Student: The target is the antitoxin of a type II RES/Xre toxin-antitoxin system from Hyphomicrobiales, or possibly one domain of it.

Its sequence: MKSDIKLPVAPEQEYAGFAEQSAQPLDAVERLDGILQDALQHALNGAPVEMKPAQFKVLQQFYSVAELNDLIIPKRTLARRTAGKKNLTVDESDKALRVARITVEAERVFGNPEKSGRWLRRPTTALAGRAPIELLKTETGAKAVEELLAQIDHGIFA

The starting design, a 78-residue minibinder: MSEKERYKKAIMELLEGFNKLRKEYRRLRKALAEAEKSGNWRANRRKRERILRRMREVRRGMRNIEELIAELAKKIAQ

Computed backbone of the complex, before any changes:
């Protein structure tokens, strides 16, 4: 009897983990837009904005867990929020919403999540040799990225 | 109606307009991808240029709406 060669099988769970980070980009961008609009409505009503773990998970379709841990919420803290089904704090949610806003704006400017994702990670002289994603840790840095996106949008089709 | 309620109502109307522009933008992205698959490069270039110009107009409109919403939201917070 001959044994068959085992084909390498990408675990559906591991690819599903990447799919959570790389699911249909248009749907994920629409989810981020909805999250941003919901946060605005809560703020307009005077309610604290505390992002649910399921809402935060949408960002994993655009960023690795390591990138999100660096930008928004430490690894252990995120694990606690997820396991306990607890919302992010107001400060963590502000950081997540900042990243979400830049993500949506970059996708609009480049028209393609792959192009916007590459741009976010590409060092550029306009940002003193830093990649845009590195600047998203602070509100001041995020504003610089927003301004650069506006300049690119005008220059791309001028 | 109070001034703050007037601002909130204006923001909701702006969000409706924003969502219409976002839907148009997605349709334009699909049209761009389809135009890039066509074989006639000269006709495709002109078609692509028209689509890209409209996409720029839509992006600018969306950005203008977001800026106005941000201004109104600041007035509500004051």

What is the site like?

Tutor: It is mostly helical, with acidic residues such as Glu30, Asp33 and Asp153, basic Arg108, and hydrophobic Leu40, Leu44 and Phe157. All structures and binding verdicts here come from computation, not measurement. Each step changes the parent, the best binder so far.

Student: The start has no reliable pose, so no contacts to go on. Give me a call on Arg56 to Leu with Glu66 to Trp, in binder helix 2: keep, cut, or indifferent?

Tutor: Cut; predicted binding worsens. The pose stays uncertain, so contacts can't explain why.

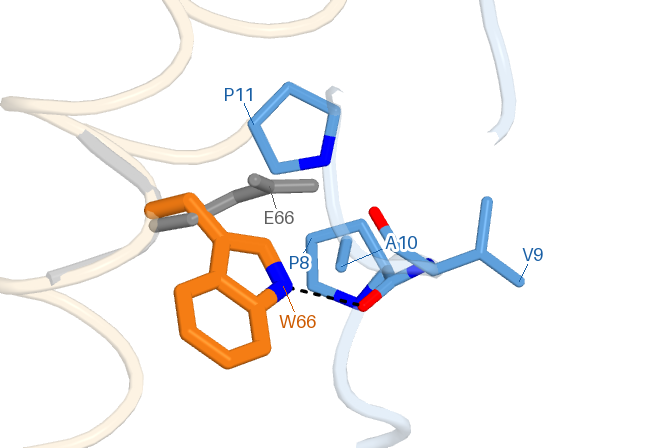
Glu66 to Trp near target residues Pro8 to Pro11, with the old binder overlaid on the new pose; old side chains are gray, new ones orange and target residues blue. Throughout, dashed lines are the polar contacts of just the one model drawn; some don't hold up in repeat predictions, and the text doesn't count them.

Student: Would you expect Arg63 to Ile, also in helix 2, to help engagement?

Tutor: No, it should hinder it. Again there is no dependable pose to interpret.

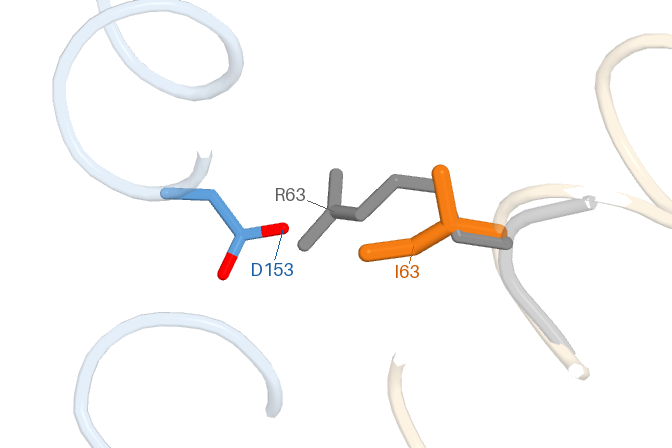
Arg63 to Ile near target Asp153, with the old binder overlaid on the new pose.

Student: Any binding penalty from Arg63 to Gln?

Tutor: Yes, a predicted penalty, with the pose still unsettled. Both replacements remove a positive charge, which may matter here.

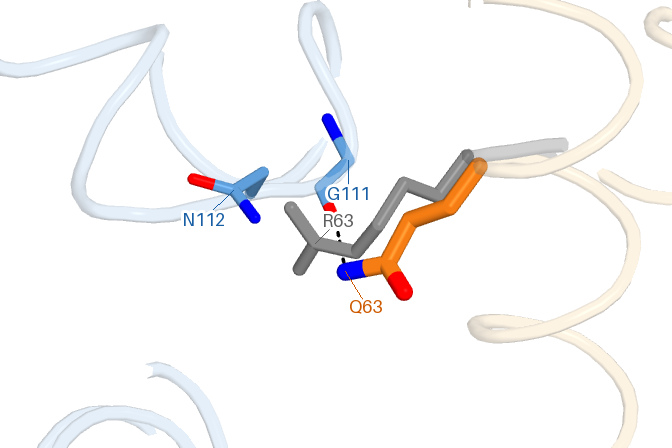
Arg63 to Gln near target Gly111 and Asn112, with the old binder overlaid on the new pose.

Student: Is binding preserved, improved, or reduced following Met12 to Gln with Arg22 to Lys, in helix 1?

Tutor: Improved in the model, making this the parent. A credible pose emerges: Gln12 hydrogen-bonds to target Gln41, and Lys22 rests against target Asp33 in a salt bridge. Both pairings suit a polar surface, but neither change can claim the credit alone.

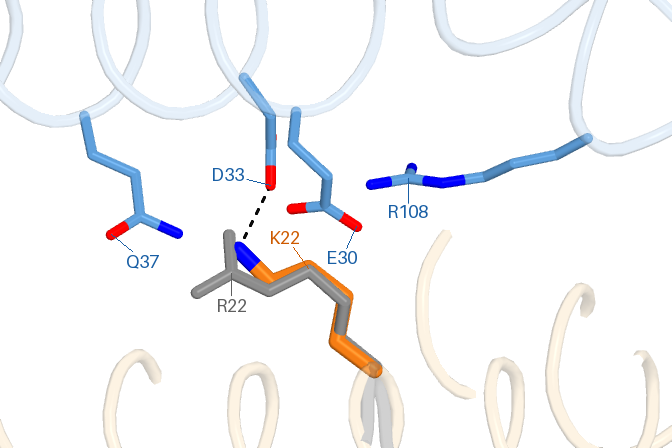
Arg22 to Lys near target Glu30, Asp33, Gln37 and Arg108, with the old binder overlaid on the new pose.

Student: Glu24, in helix 1, has no lasting target contact. Is the Glu24 to Val variant stronger or weaker than the parent?

Tutor: Neither; it is predicted about on par, so the parent stays. The pose shifts, but valine finds no steady partner either.

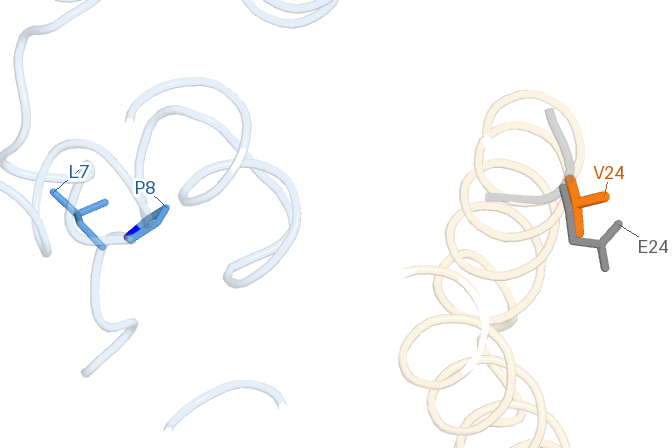
Glu24 to Val near target Leu7 and Pro8.

Student: Arg56 lies against target Phe157. Your call on Arg56 to Asn?

Tutor: Cut; predicted binding worsens sharply, and the pose becomes unreliable. Asparagine is probably too short to cover the aromatic ring as arginine can.

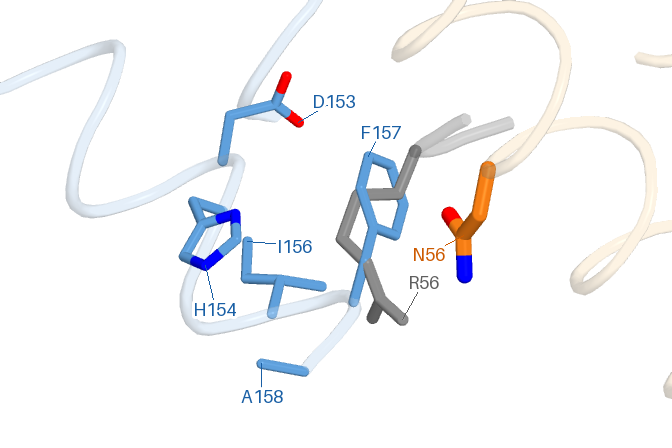
Arg56 to Asn near target Asp153, Ile156 and Phe157.

Student: Tyr25, in helix 1, leans on target Arg108 and hydrogen-bonds to its backbone. Would you expect Tyr25 to Met to help?

Tutor: No, it should hinder engagement badly. No convincing pose remains, perhaps because methionine offers neither the flat ring nor the hydroxyl.

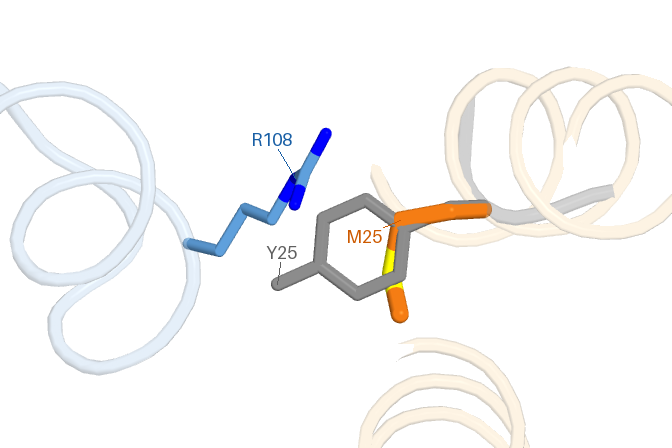
Tyr25 to Met near target Arg108, with the variant overlaid on the parent's pose.

Student: Arg59, in helix 2, touches target Arg108, Val109 and Asp153, hydrogen-bonding to the Arg108 backbone and salt-bridging Asp153. Any penalty from Arg59 to Met?

Tutor: Yes, a large predicted penalty, and the pose loses definition. Methionine is long and flexible but can replace neither polar link, so packing alone seems insufficient.

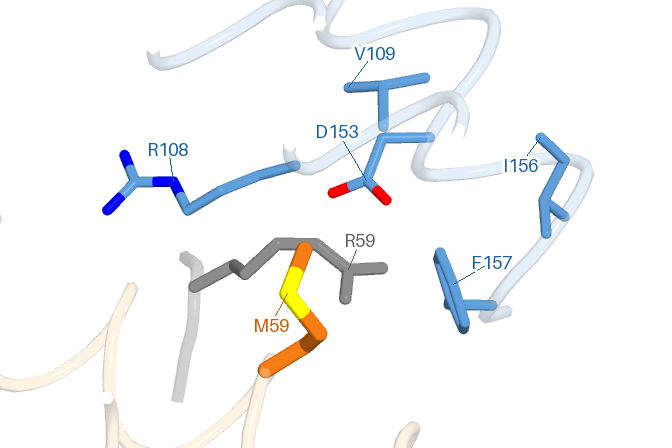
Arg59 to Met near target Arg108, Val109 and Asp153.

Student: Glu67, in helix 2, has no regular target partner. Is binding preserved, improved, or reduced following Glu67 to Lys?

Tutor: Predicted to improve, so Lys67 joins the parent. The pose moves, yet lysine makes no steady contact, leaving the gain unexplained. Extra positive charge might suit the acidic site from a distance.

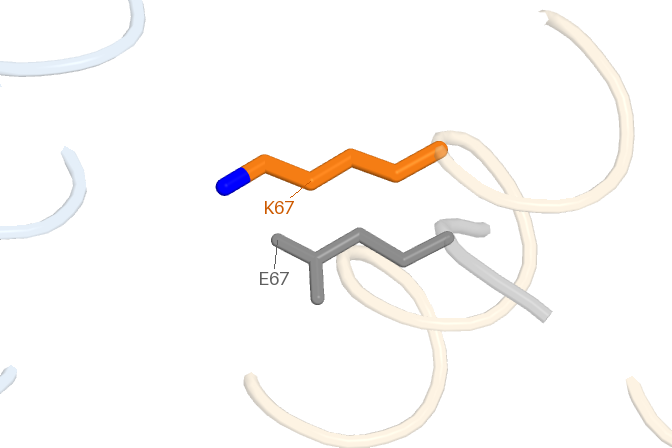
Glu67 to Lys, with no target residue close enough to draw.

Student: Met62, in helix 2, sits against target Arg108. Is Met62 to Trp stronger or weaker than the parent?

Tutor: Far weaker, by prediction, with no trustworthy pose. The bulky, rigid ring may not fit where binder Tyr25 and Arg59 already surround that arginine.

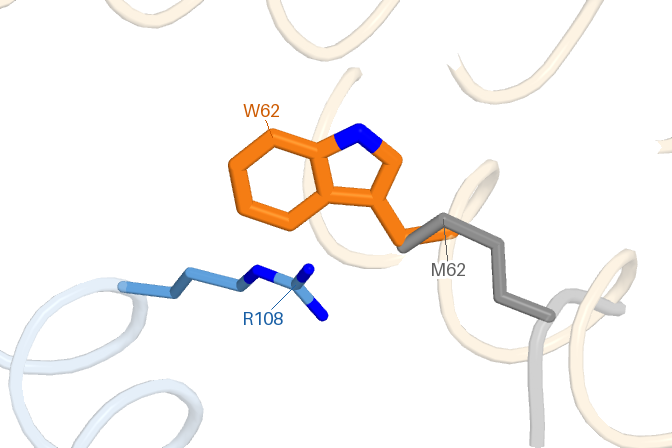
Met62 to Trp near target Arg108.

Student: Trp41, in helix 2, makes no consistent target contact. Keep, cut, or indifferent on Trp41 to Arg?

Tutor: Indifferent; predicted binding is flat, and the parent keeps Trp41. Arginine makes no steady contact either, suggesting the position lies outside the interface.

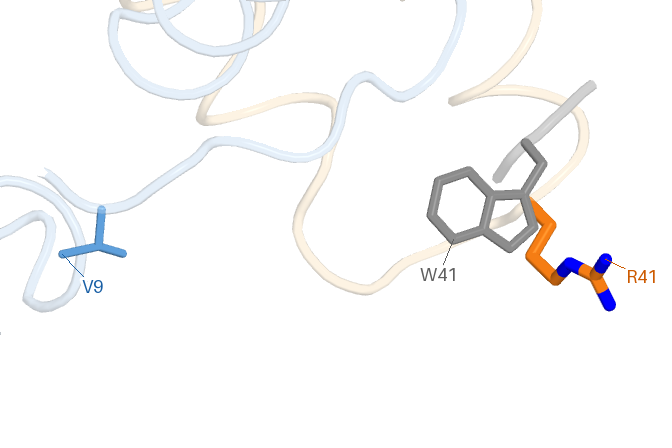
Trp41 to Arg near target Val9.

Student: Phe18, in helix 1, only grazes target Arg108. Would you expect Phe18 to Tyr to help?

Tutor: Yes, it should help, and it enters the parent. Tyr18 hydrogen-bonds to target Asp33 and Arg108 and nestles against Asp33. The added hydroxyl can both donate and accept hydrogen bonds, which likely suits this oppositely charged pair.

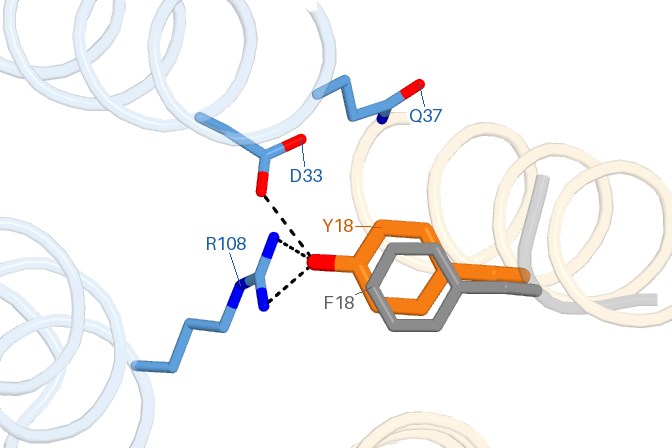
Phe18 to Tyr near target Asp33, Gln37 and Arg108.

Student: In this parent, Arg56 still rests on target Phe157. Any penalty from Arg56 to Asn now?

Tutor: Yes, again a large predicted penalty and no reliable pose. Gains elsewhere apparently don't make that contact dispensable.

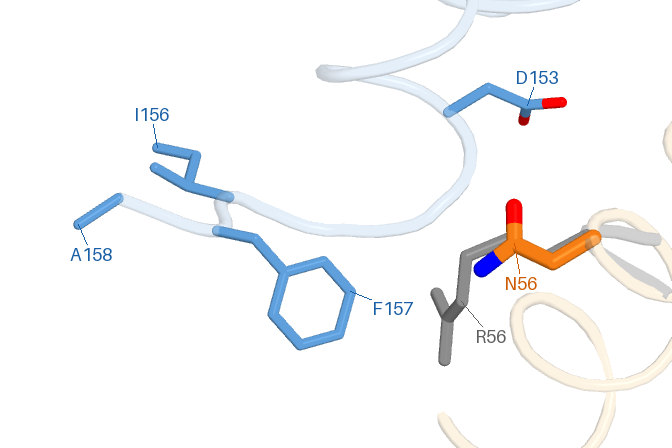
Arg56 to Asn near target Asp153, Phe157 and Ala158.

Student: Tyr25 still holds target Arg108, and neighboring Arg26 salt-bridges target Glu30. How does binding fare following Tyr25 to Thr with Arg26 to Val?

Tutor: It is greatly reduced in the model, and the pose is in doubt. Both short, branched replacements probably miss the old partners. Since changing Tyr25 alone was already costly, Arg26's share is unknown.

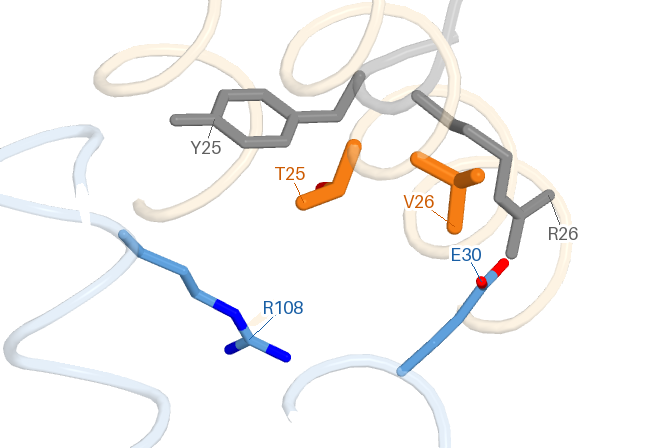
Tyr25 to Thr and Arg26 to Val near target Glu30 and Arg108.

Student: Ile11, in helix 1, touches target Leu44. Arg63 lies against target Glu105 and Ala150 and salt-bridges Glu105 and Asp153. Is Ile11 to Trp with Arg63 to Val stronger or weaker?

Tutor: Predicted to be much weaker, without a credible pose. Valine cannot form salt bridges, and tryptophan may crowd the leucine; either could be responsible.

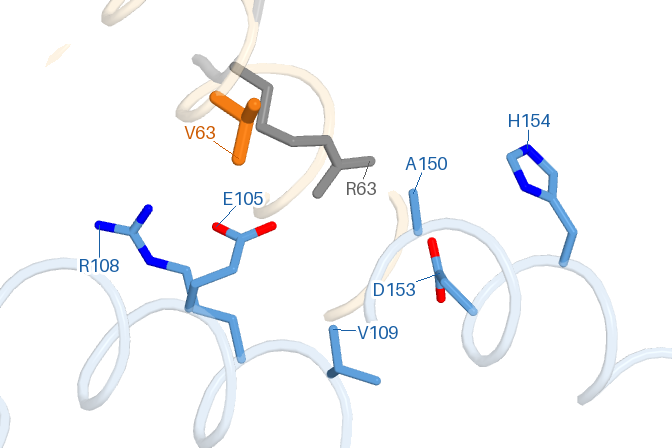
Arg63 to Val near target Glu105, Ala150 and Asp153.

Student: In helix 2, Glu66 sits near the like charge of target Glu105, while Ala73 has no steady contact. Your call on Glu66 to Leu with Ala73 to Leu?

Tutor: Keep; predicted binding improves, and both enter the parent. Leu66 has no steady partner, while Leu73 reaches target Leu40. Binder Ile11 also gains packing on Leu40, and binder Lys22 on target Asp33. Relieved repulsion and fuller hydrophobic contact are both plausible causes, but this step can't separate them.

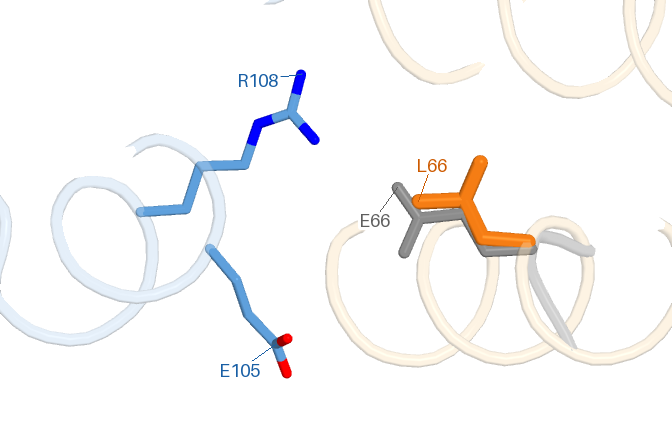
Glu66 to Leu near target Glu105 and Arg108.

Student: Tyr18 bridges target Asp33 and Arg108, and Tyr25 grips Arg108 and its backbone. Would you expect Tyr18 to Gln with Tyr25 to Gln to help?

Tutor: No, it should hinder engagement severely, leaving no dependable pose. Glutamine can hydrogen-bond, so ring shape and reach probably matter at one or both positions.

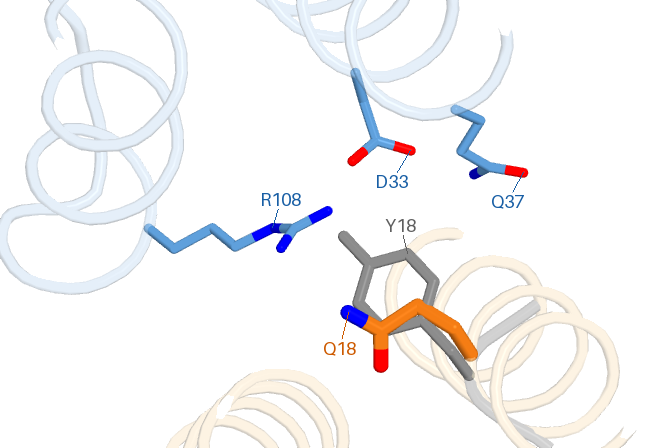
Tyr18 to Gln near target Asp33, Gln37 and Arg108, with the variant overlaid on the parent's pose.

Student: Ile11 now touches target Leu40 and Leu44, while Arg63 rests on target Ala150 and salt-bridges Asp153. Any penalty from Ile11 to Ser with Arg63 to Lys?

Tutor: Yes, a predicted penalty. Ser11 keeps only Leu44, and Lys63 merely brushes target Glu105, Glu146 and Ala150, without the salt bridge. Binder Lys8 loses target Leu44, and binder Leu15 trades target Leu40 for Gln41. New contacts from binder Tyr18 to target Gln37 and binder Leu73 to target Ala43 apparently don't compensate. Serine may be too small, and charge alone may not suffice at 63.

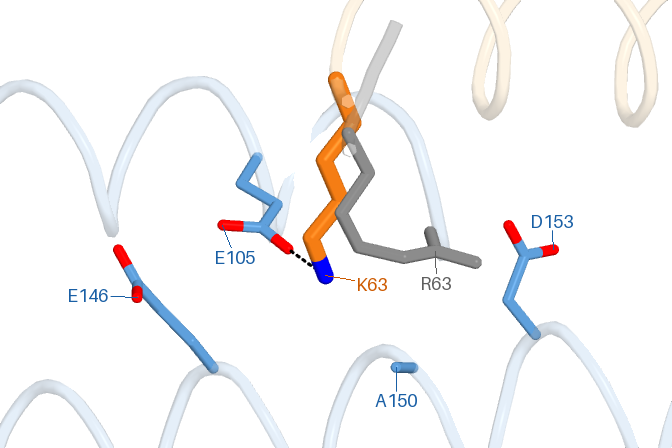
Arg63 to Lys near target Glu105, Glu146, Ala150 and Asp153.

Student: Tyr18 still links target Asp33 and Arg108, and Lys22 lies against Asp33 in a salt bridge. Is binding preserved, improved, or reduced following Tyr18 to Lys with Lys22 to Arg?

Tutor: Reduced, the model predicts. Lys18 salt-bridges target Asp33 and hydrogen-bonds to Gln37, Arg22 salt-bridges target Glu30 and Asp33, and binder Arg26 gains packing on Glu30. But both new side chains put positive charge near target Arg108. Binder Lys8 also loses its hydrogen bond to target Leu44, and binder Ile11 and Leu73 leave target Leu40. Repulsion and lost packing may outweigh the extra salt bridges.

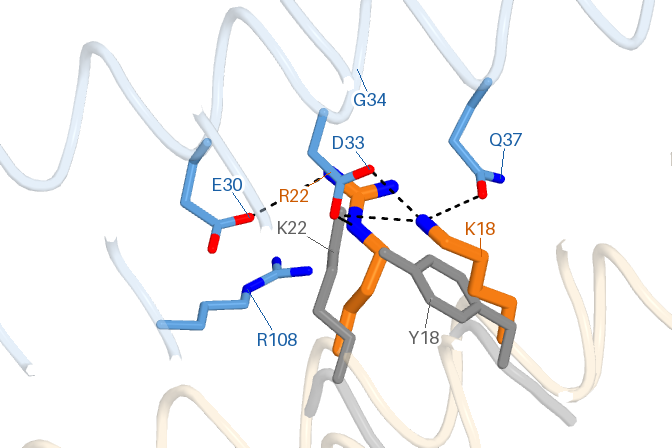
Tyr18 to Lys and Lys22 to Arg near target Glu30, Asp33, Gln37 and Arg108.

Student: Which design comes out best?

Tutor: The parent carrying Gln12, Tyr18, Lys22, Leu66, Lys67 and Leu73. Its modelled interface is confident, and its predicted binding is far better than the start's.

Its sequence: MSEKERYKKAIQELLEGYNKLKKEYRRLRKALAEAEKSGNWRANRRKRERILRRMREVRRGMRNILKLIAELLKKIAQ

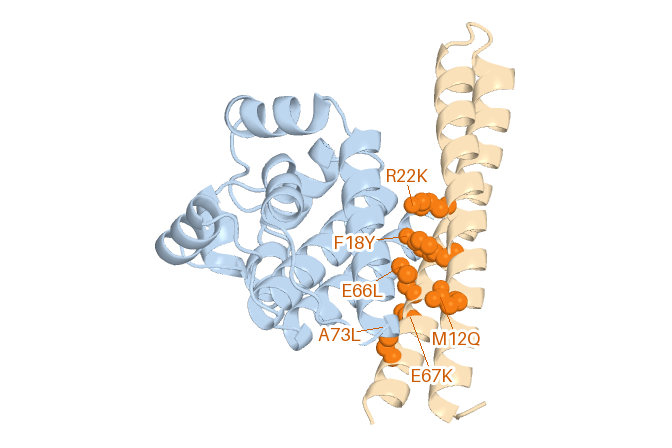
The final complex, with the target pale blue, the binder pale orange and side chains that differ from the start as orange spheres.

Student: What does this target want from a binder?

Tutor: The predictions favor surrounding target Arg108 with binder Tyr18, Tyr25, Arg59 and Met62: rings bearing hydroxyls, hydrogen bonds to its backbone, and a flexible side chain for packing. They favor long, basic side chains at the acids, with binder Arg59 and Arg63 on target Asp153 and binder Lys22 on target Asp33, plus binder Arg56 against target Phe157. Binder Arg26 and Arg29 pair with target Glu30 and Glu107, though neither was changed alone.

The target's Leu40 and Leu44 patch takes aliphatic side chains from binder Ile11, Leu15, Ile69 and Leu73, edged by Lys8. Nearby, binder amides Gln12 and Asn19 hydrogen-bond to target Gln41 and Gln37.

The predictions argue against shortening the arginines at binder positions 56 and 63, removing the charge at 59, replacing Tyr25, or putting tryptophan at 62. More tentatively, because those changes came in pairs, avoid an acid facing target Glu105 and extra positive charge at the binder's 18 and 22 pair, beside target Arg108.